# Design review: a minibinder against a Thermoprotei HAD family hydrolase

The target is a HAD family hydrolase from Thermoprotei. The binding site comprises a beta strand, the N-terminal helix and a helical stretch that precedes the strand.

Target sequence: MALDKWLTGEDKVFVFDIDGVLIDVGEKVKAVLKELKLNENLDPRKLDVVNRQKFWRLFLSEKYARYDKPRIIGIELLKDRLNKGKVVIVTGRPETLKQLTLEELLKWNIPIHKLTFIFRRKRDRRRDVDFKIEAIANLGNVVEVHDDAEEFLKKVKEIFPKIKLYLHFDDKFIEY

Starting design, a 71-residue minibinder: EEEEEEEEERILQALLELFLKNPDRRVYFEILRFGDEYYVVFILPGTNITFTFPVDPEEAELFEELKRRRR

The predicted pose of the binder on its target:
């Protein structure tokens, strides 16, 4: 069956994150920090627990989606990899943002029907690292992972040492 | 090109067959609209893997009706 073949197939799988890879979230980060009356240059990952929870609640809301911009270097990599195998999007965005996310990607001429997606389920409260590791483990023949979170890539390297890892930042990426 | 479209259609048919044959499973779909464009989005149980297919408005209504019958 075509579905069984897709699920168990030998095609190379290229995994891409959304935020920080396909979407430039820099202005959204600044806008959310400003709303919280915090220095807009702070690293959200280094905020105390209370402010970090407030940050992510706003960041993952539709209210600030207008600040999302296409990240061209990531989008071009994704399109290149569509010529070489299957592309799977693994994102920490909750599934409640599915419609918004697909609309954003479609607007930027990303062929969403050629992609498969793994969103965070509503009740999945795990850290991004743990959720994404499980997602990768459930996929066959993953050859590359593209993400902007160094902590996550370090964990992927420990568990799946044969996967090529790419760390995305600013308008560039490096092999990790 | 036309081989990719045939593969996409075969995958859609397989997902629909899976949905119809497993009424008590958590295989489900949603119908999404972006302006005048409609999509059917299938979600596989256990993995949360999501497949997205463009459909015309008549197809979208057929999927809506199919979903109502399952309830």
């Amino acid at each position: 069956m075509a579905l069984d073949k897709w699920l168990t197939g030998e095609d190379k799988v290229f995994v891409f994150d959304i935020d920080g890879v396909l979407i430039d979230v820099g202005e959204k980060v600044k806008a959310v920090l400003k709303e919280l009356k915090l220095n807009e240059n702070l690293d959200p990952r280094k905020l105390d627990v209370v402010n970090r929870q407030k940050f992510w609640r706003l960041f993952l809301s539709e209210k600030y989606a207008r600040y999302d911009k296409p990240r061209i270097i990531g989008i071009e990599l994704l399109k290149d990899r569509l010529n070489k195998g299957k592309v799977v999007i693994v994102t920490g965005r909750p599934e409640t943002l599915k419609q918004l996310t697909l609309e954003e990607l479609l607007k930027w001429n990303i062929p969403i029907h050629k992609l498969t997606f793994i969103f965070r389920r509503k009740r999945d409260r795990r850290r991004d690292v743990d959720f994404k590791i499980e997602a990768i483990a459930n996929l066959g023949n993953v050859v590359e992972v593209h993400d902007d979170a160094e902590e996550f890539l370090k964990k992927v390297k420990e568990i799946f040492p044969k996967i090529k890892l790419y760390l995305h930042f600013d308008d560039k990426f490096i092999e990790y | 090109e036309e081989e990719e479209e045939e593969e996409e259609e075969r995958i859609l048919q397989a997902l629909l067959e899976l949905f119809l044959k497993n009424p008590d499973r958590r295989v489900y779909f949603e119908i999404l609209r972006f302006g005048d464009e409609y999509y059917v989005v299938f979600i596989l149980p256990g993995t949360n893997i999501t497949f997205t297919f463009p459909v015309d408005p008549e197809e979208a209504e057929l999927f809506e009706e199919l979903k109502r019958r399952r309830r």

The binder's third strand pairs with the target strand running from Thr116 to Arg120. Its first helix lies against target Leu3 and Trp6, while its first two strands face the target helix spanning Lys98 to Leu106.

All structures and binding effects here come from computation, not experiment. Each step mutates the baseline, the best design up to that point, and is compared with it.

## The paired strand and its loop

Step 1 combines Ile49Phe and Thr50Leu in the binder's third strand. Ile49 rests against target Trp6 and Ile118, and Thr50 contacts target Phe117, with a hydrogen bond between their backbones. The variant scores far below the baseline and has no reliable bound structure. Larger side chains may crowd the strand pairing, though neither mutation is tested alone.

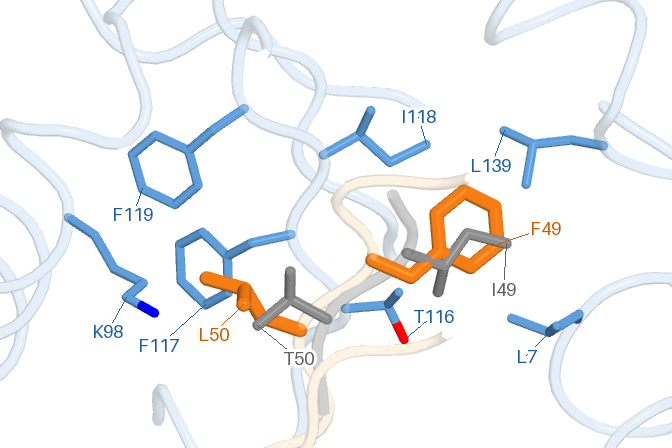
Ile49Phe and Thr50Leu near target Phe117 and Ile118, with old side chains in gray, new ones in orange and target residues in blue. Throughout, dashed lines are the polar contacts of just the one model drawn; only those that persist from model to model count as bonds in the text.

Step 2 makes Gly46Asp in the preceding loop and Asn48Ile in the strand. Gly46 grazes target Arg121; Asn48 lies against that arginine and hydrogen-bonds to the backbone of target Phe119. The result is a large predicted loss, and the binder's placement becomes uncertain. An isoleucine side chain cannot hydrogen-bond, and aspartate allows fewer loop conformations than glycine, so either could be responsible.

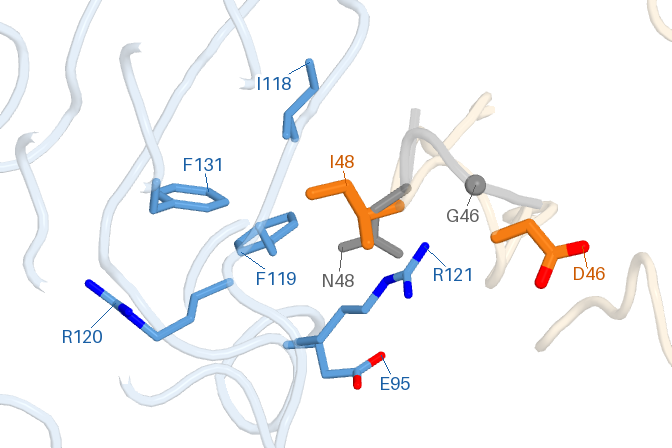
Gly46Asp and Asn48Ile beside target Phe119, Arg120 and Arg121.

## The sheet face and the binder helix

Step 3 pairs Leu32Phe in the first strand with Tyr39Glu in the second. Leu32 touches target Gln99, and Tyr39 covers target Leu106 and Ile112. Together the mutations are predicted to weaken binding greatly. No dependable complex emerges. A carboxylate facing hydrophobic side chains is a plausible cause, although the bulk at position 32 may contribute.

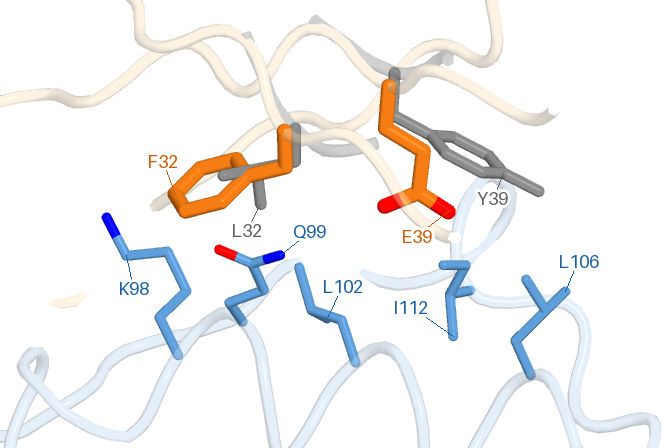
Leu32Phe and Tyr39Glu, overlaid on the baseline pose, near target Gln99, Leu106 and Ile112.

Step 4, Leu15Trp, changes a binder helix residue that sits against target Leu3. It is predicted to be strongly deleterious, leaving the binding mode unresolved. The indole ring is probably too large for the space between the helices.

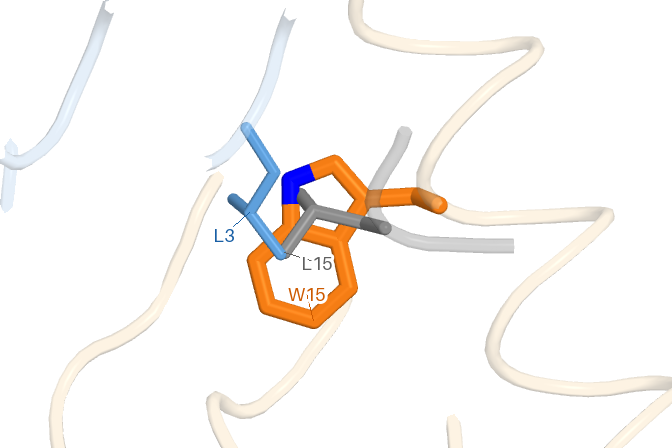
Leu15Trp opposite target Leu3.

Step 5 introduces Pro54Arg in the third strand, where proline contacts target His113. It scores above the starting design and becomes the baseline. Arg54 keeps the histidine contact and binder Thr52 now shares it, while binder Phe51 loses target Thr116. Removing proline's backbone restraint may let the strand settle closer to His113.

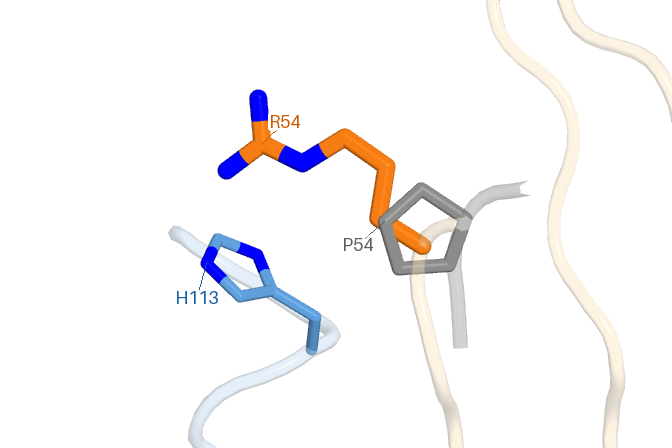
Pro54Arg next to target His113.

Step 6 combines Phe34Leu in the first strand with Arg54Tyr. Phe34 spans target Gln99, Leu102, Glu103 and Leu106, and Arg54 leans on target His113. The pair gives a predicted loss. Leu34 retains only Gln99 and Glu103, Tyr54 hardly reaches His113, and binder Thr52 loses that histidine too. Looser packing at either site could explain the result, but this step cannot separate them.

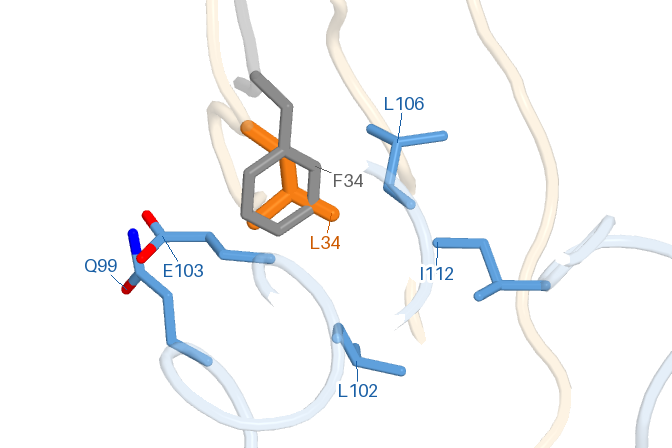
Phe34Leu among target Gln99, Leu102, Glu103 and Leu106.

Step 7 applies Leu15Ile to the helix contact with target Leu3. The mutation is predicted to weaken binding. Ile15 makes no lasting contact, and binder Phe34 shifts from target Gln99, Leu102 and Glu103 toward Lys107. Since isoleucine matches leucine in size but branches nearer the backbone, shape appears to matter here as well as volume.

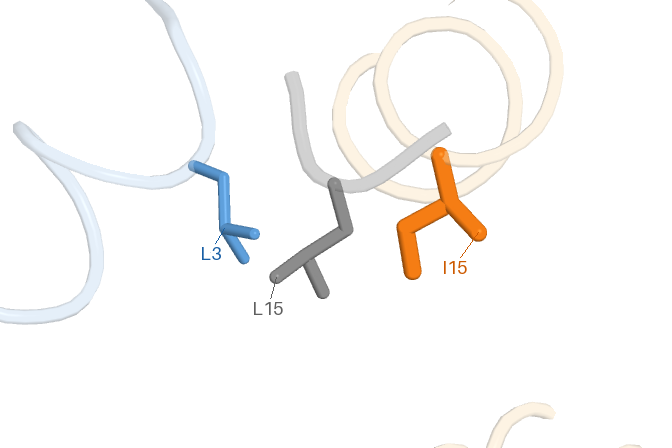
Leu15Ile opposite target Leu3.

## The third strand and its surroundings

Step 8 makes Pro45Gln and Thr52Asp. The backbone of loop residue Pro45 hydrogen-bonds to target Arg121, while Thr52 touches target Ile112 and His113. This variant falls far below the baseline and cannot be placed reliably on the target. Burying a charge beside Ile112 is likely to be costly, and losing proline may also loosen the loop.

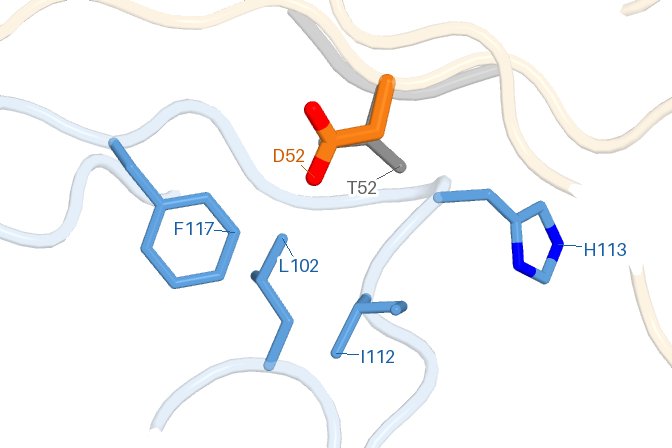
Thr52Asp, overlaid on the baseline pose, near target Leu102, Ile112, His113 and Phe117.

Step 9 tries Ile49Val and Thr50Val, where Ile49 meets target Trp6 and Ile118 and Thr50 pairs with target Phe117. The change is predicted to be deleterious. Val50 keeps the backbone hydrogen bond and contacts target Lys98 and Phe119, but Val49 loses Trp6 and only brushes the target strand. Binder Leu15 also leaves target Leu3. The shorter reach at position 49 is a likely cause, though it is not isolated.

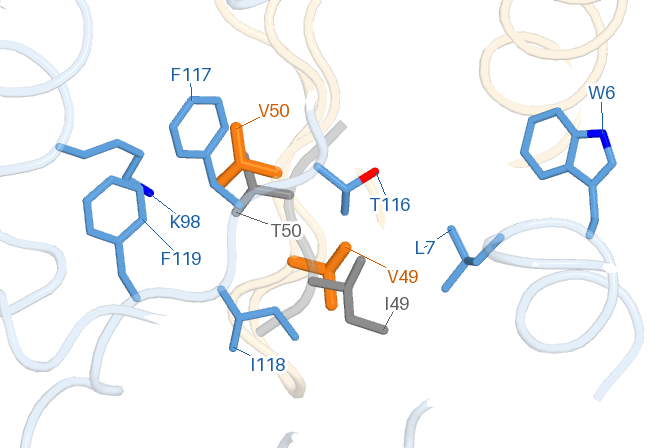
Ile49Val and Thr50Val near target Trp6, Phe117, Ile118 and Phe119.

Step 10 joins Pro45Val, at the backbone contact with target Arg121, to Phe51Pro, which replaces a ring resting on target Leu3 and Trp6. A large predicted loss follows, with no trustworthy bound arrangement. Proline at position 51 removes both the aromatic surface and a backbone NH, which could disrupt the sheet; the loop mutation may add to the cost.

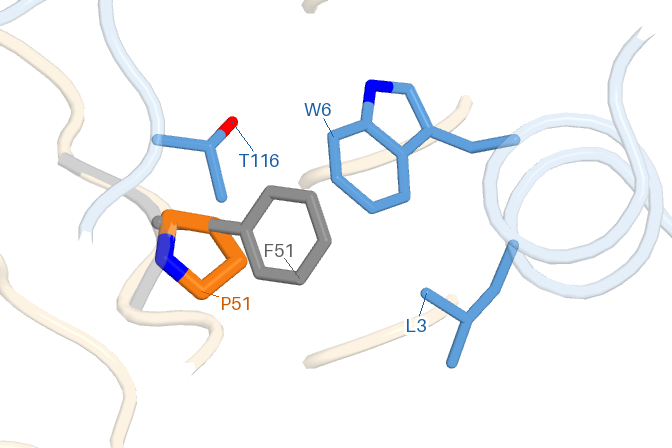
Phe51Pro, overlaid on the baseline pose, with target Leu3, Trp6 and Thr116.

## The flanking helices and the Leu106–Ile112 patch

Step 11, Glu17Asp, shortens a binder helix residue that has no consistent target contact. It scores far below the baseline. Asp17 makes no steady contact either, and a backbone hydrogen bond from binder Gly46 to target Arg121 disappears. The contacts do not explain a loss this large, although aspartate's lower helix propensity may play a part.

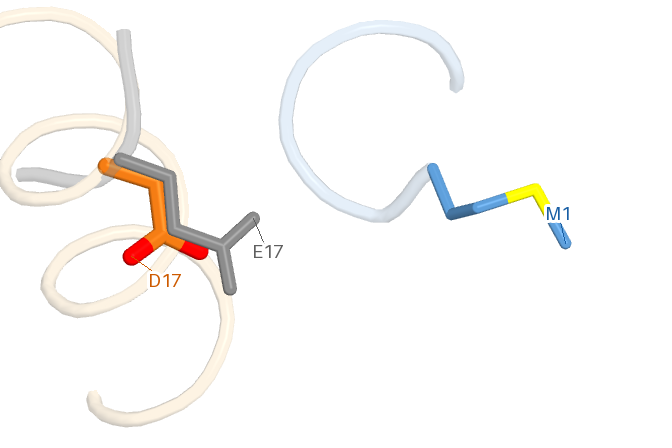
Glu17Asp shown with target Met1.

Step 12 combines Tyr39Phe and Thr52Val. Tyr39 lies on target Leu106 and Ile112, and Thr52 on target Ile112 and His113. The pair is predicted to strengthen binding greatly, and both mutations join Arg54 in the baseline.

Phe39 keeps the tyrosine's contacts, while Val52 adds target Leu102 and Phe117 to the threonine's. Binder Glu37 now meets target Leu106, and binder Val41 meets target Lys98. Each mutation removes a hydroxyl while largely preserving shape, which probably makes this hydrophobic patch easier to bury. Their individual shares are unknown.

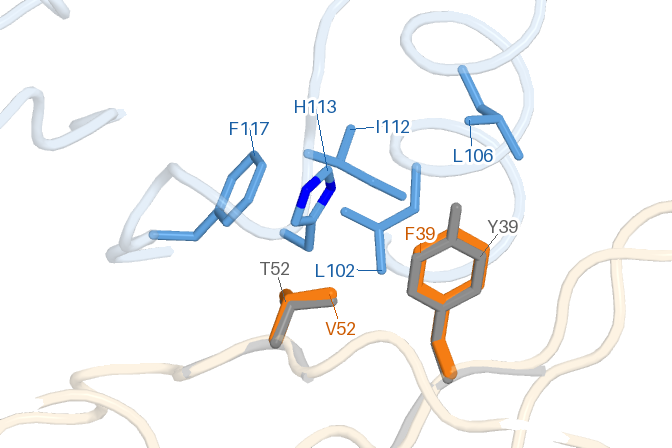
Tyr39Phe and Thr52Val with target Leu102, Leu106, Ile112, His113 and Phe117.

Step 13 makes Leu32Val, at the first strand's contact with target Gln99. It is predicted to be neutral and is not carried forward. Valine still reaches Gln99, suggesting that this contact does not need leucine's length.

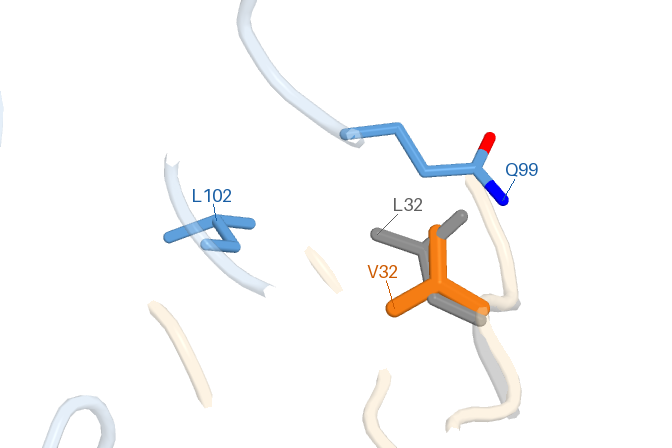
Leu32Val beside target Gln99 and Leu102.

Step 14 introduces Val41Tyr in the second strand, where valine touches target Lys98. The variant scores below the baseline. Tyr41 reaches both Lys98 and target Leu102, but the salt bridge from binder Glu30 to Lys98 breaks, and binder Phe34 loses target Gln99 and Leu102. The ring seems to gain its contact by displacing those of its neighbors.

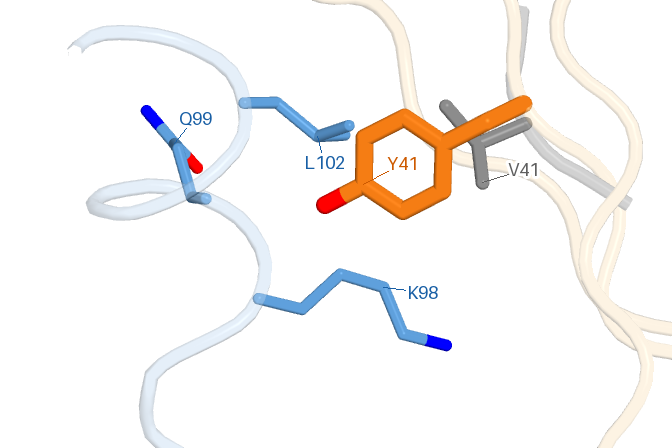
Val41Tyr near target Lys98, Gln99 and Leu102.

Step 15, Ile11Tyr, alters a binder helix residue lying against target Ala2 and Trp6. The outcome is a predicted loss. Tyr11 only skims target Trp6 and Leu7. Again binder Glu30 loses its salt bridge and Phe34 slips toward target Lys107, which suggests that a bulky ring between the helices shifts the binder as a whole.

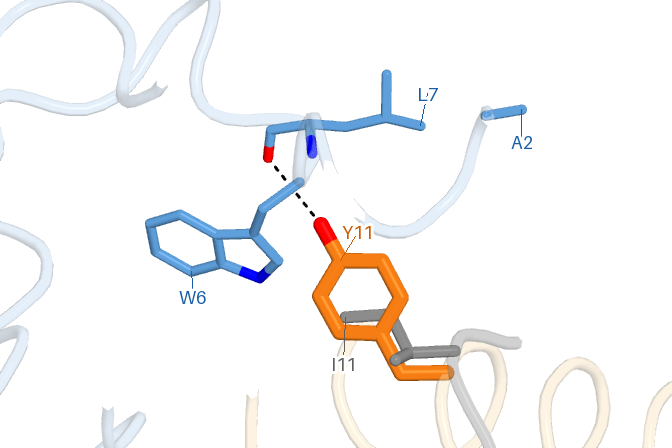
Ile11Tyr near target Ala2, Trp6 and Leu7.

Step 16 makes Val52Met, where valine nestles among target Leu102, Ile112, His113 and Phe117. Binding is predicted to weaken. Methionine touches the same residues, but binder Leu32 loses target Gln99 and binder Val41 loses target Lys98. The longer side chain may prop the sheet away from the target helix, and it lacks valine's strong preference for strands.

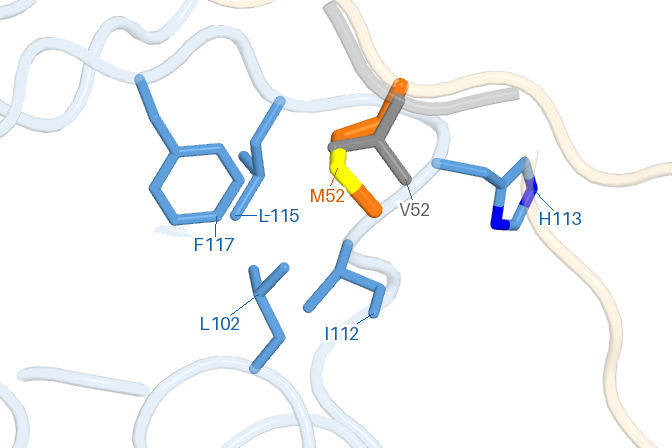
Val52Met among target Leu102, Ile112, His113 and Phe117.

Step 17 pairs Glu37Asp in the second strand with Thr47Glu in the loop. Glu37 contacts target Leu106, while Thr47 lightly touches target Ile118 and Asn138. The variant scores about level with the baseline, which stays in place. Asp37 keeps Leu106, Glu47 grazes target Arg121, and binder Ile49 loses Ile118. Both mutated positions appear peripheral, though opposing effects could cancel.

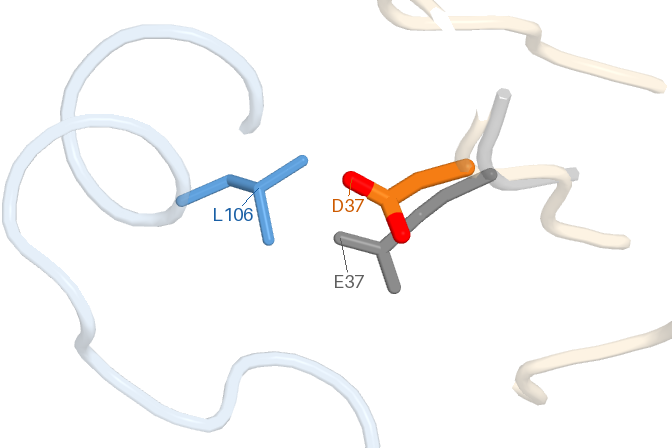
Glu37Asp beside target Leu106.

Step 18 combines Ile11Leu and Phe34Leu. Ile11 contacts target Ala2 and Trp6, and Phe34 covers target Gln99, Leu102, Glu103 and Leu106. The combination is predicted to be beneficial and becomes the baseline.

Leu11 now meets target Leu3 and Trp6, and Leu34 retains all of the phenylalanine's partners. Binder Thr47 and Phe51 gain target Asn138 and Thr116 respectively, while binder Leu32 and Val41 lose their contacts. Leucine may fit between the helices better than isoleucine does. Phe34Leu also appears in the predicted loss at step 6, with a different partner and background, so its own effect remains unresolved.

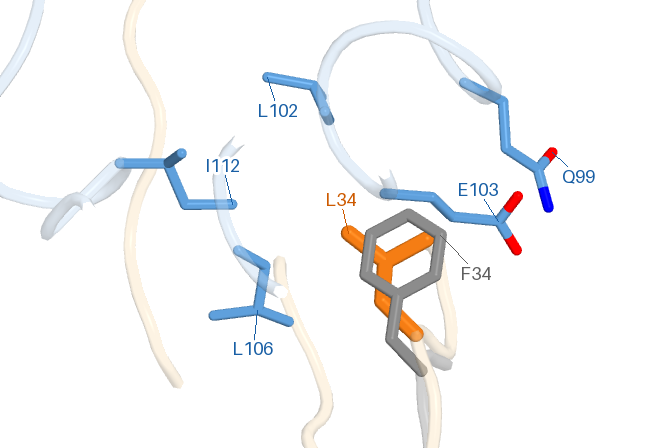
Phe34Leu with target Gln99, Leu102, Glu103 and Leu106.

## The whole interface

The best design comes from step 18. It carries Ile11Leu, Phe34Leu, Tyr39Phe, Thr52Val and Pro54Arg, scores far above the starting design, and has a confidently predicted interface.

Final sequence: EEEEEEEEERLLQALLELFLKNPDRRVYFEILRLGDEYFVVFILPGTNITFVFRVDPEEAELFEELKRRRR

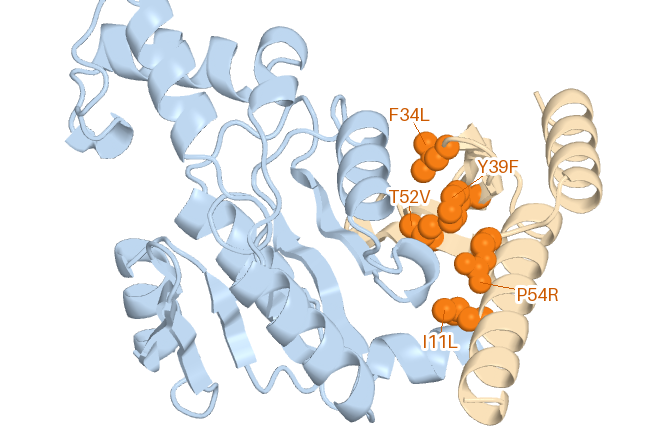
The final complex, with the target in pale blue, the binder in pale orange and side chains that differ from the start as orange spheres.

The predictions favor a paired strand with closely fitted hydrophobic side chains on either side. Binder Thr50 and Asn48 hydrogen-bond to the target backbone at Phe117 and Phe119, while binder Ile49 and Phe51 cover target Trp6 and its neighbors. These positions are mutated only in pairs, but each such variant is a predicted loss, so they are best preserved along with the loop around Pro45 and Gly46.

Against the target's N-terminal helix, the favored design has leucine at binder positions 11 and 15. Over target Leu102, Leu106 and Ile112, it has nonpolar residues: phenylalanine at 39, compact valine at 52, and leucine at 34, where phenylalanine also fits. Among charged residues, arginine at 54 is preferred to proline beside target His113, and binder Glu30 retains its salt bridge to target Lys98. Positions 32, 37 and 47 appear to offer some latitude.

The predictions argue against large aromatic rings at 11, 15 and 41, isoleucine at 15, methionine at 52, and aspartate at 17 despite its lack of target contact. Paired mutations also cast doubt on acidic residues at 39 and 52 and on proline at 51. Overall, they favor matching the shape of the target's hydrophobic surface over adding bulk to it.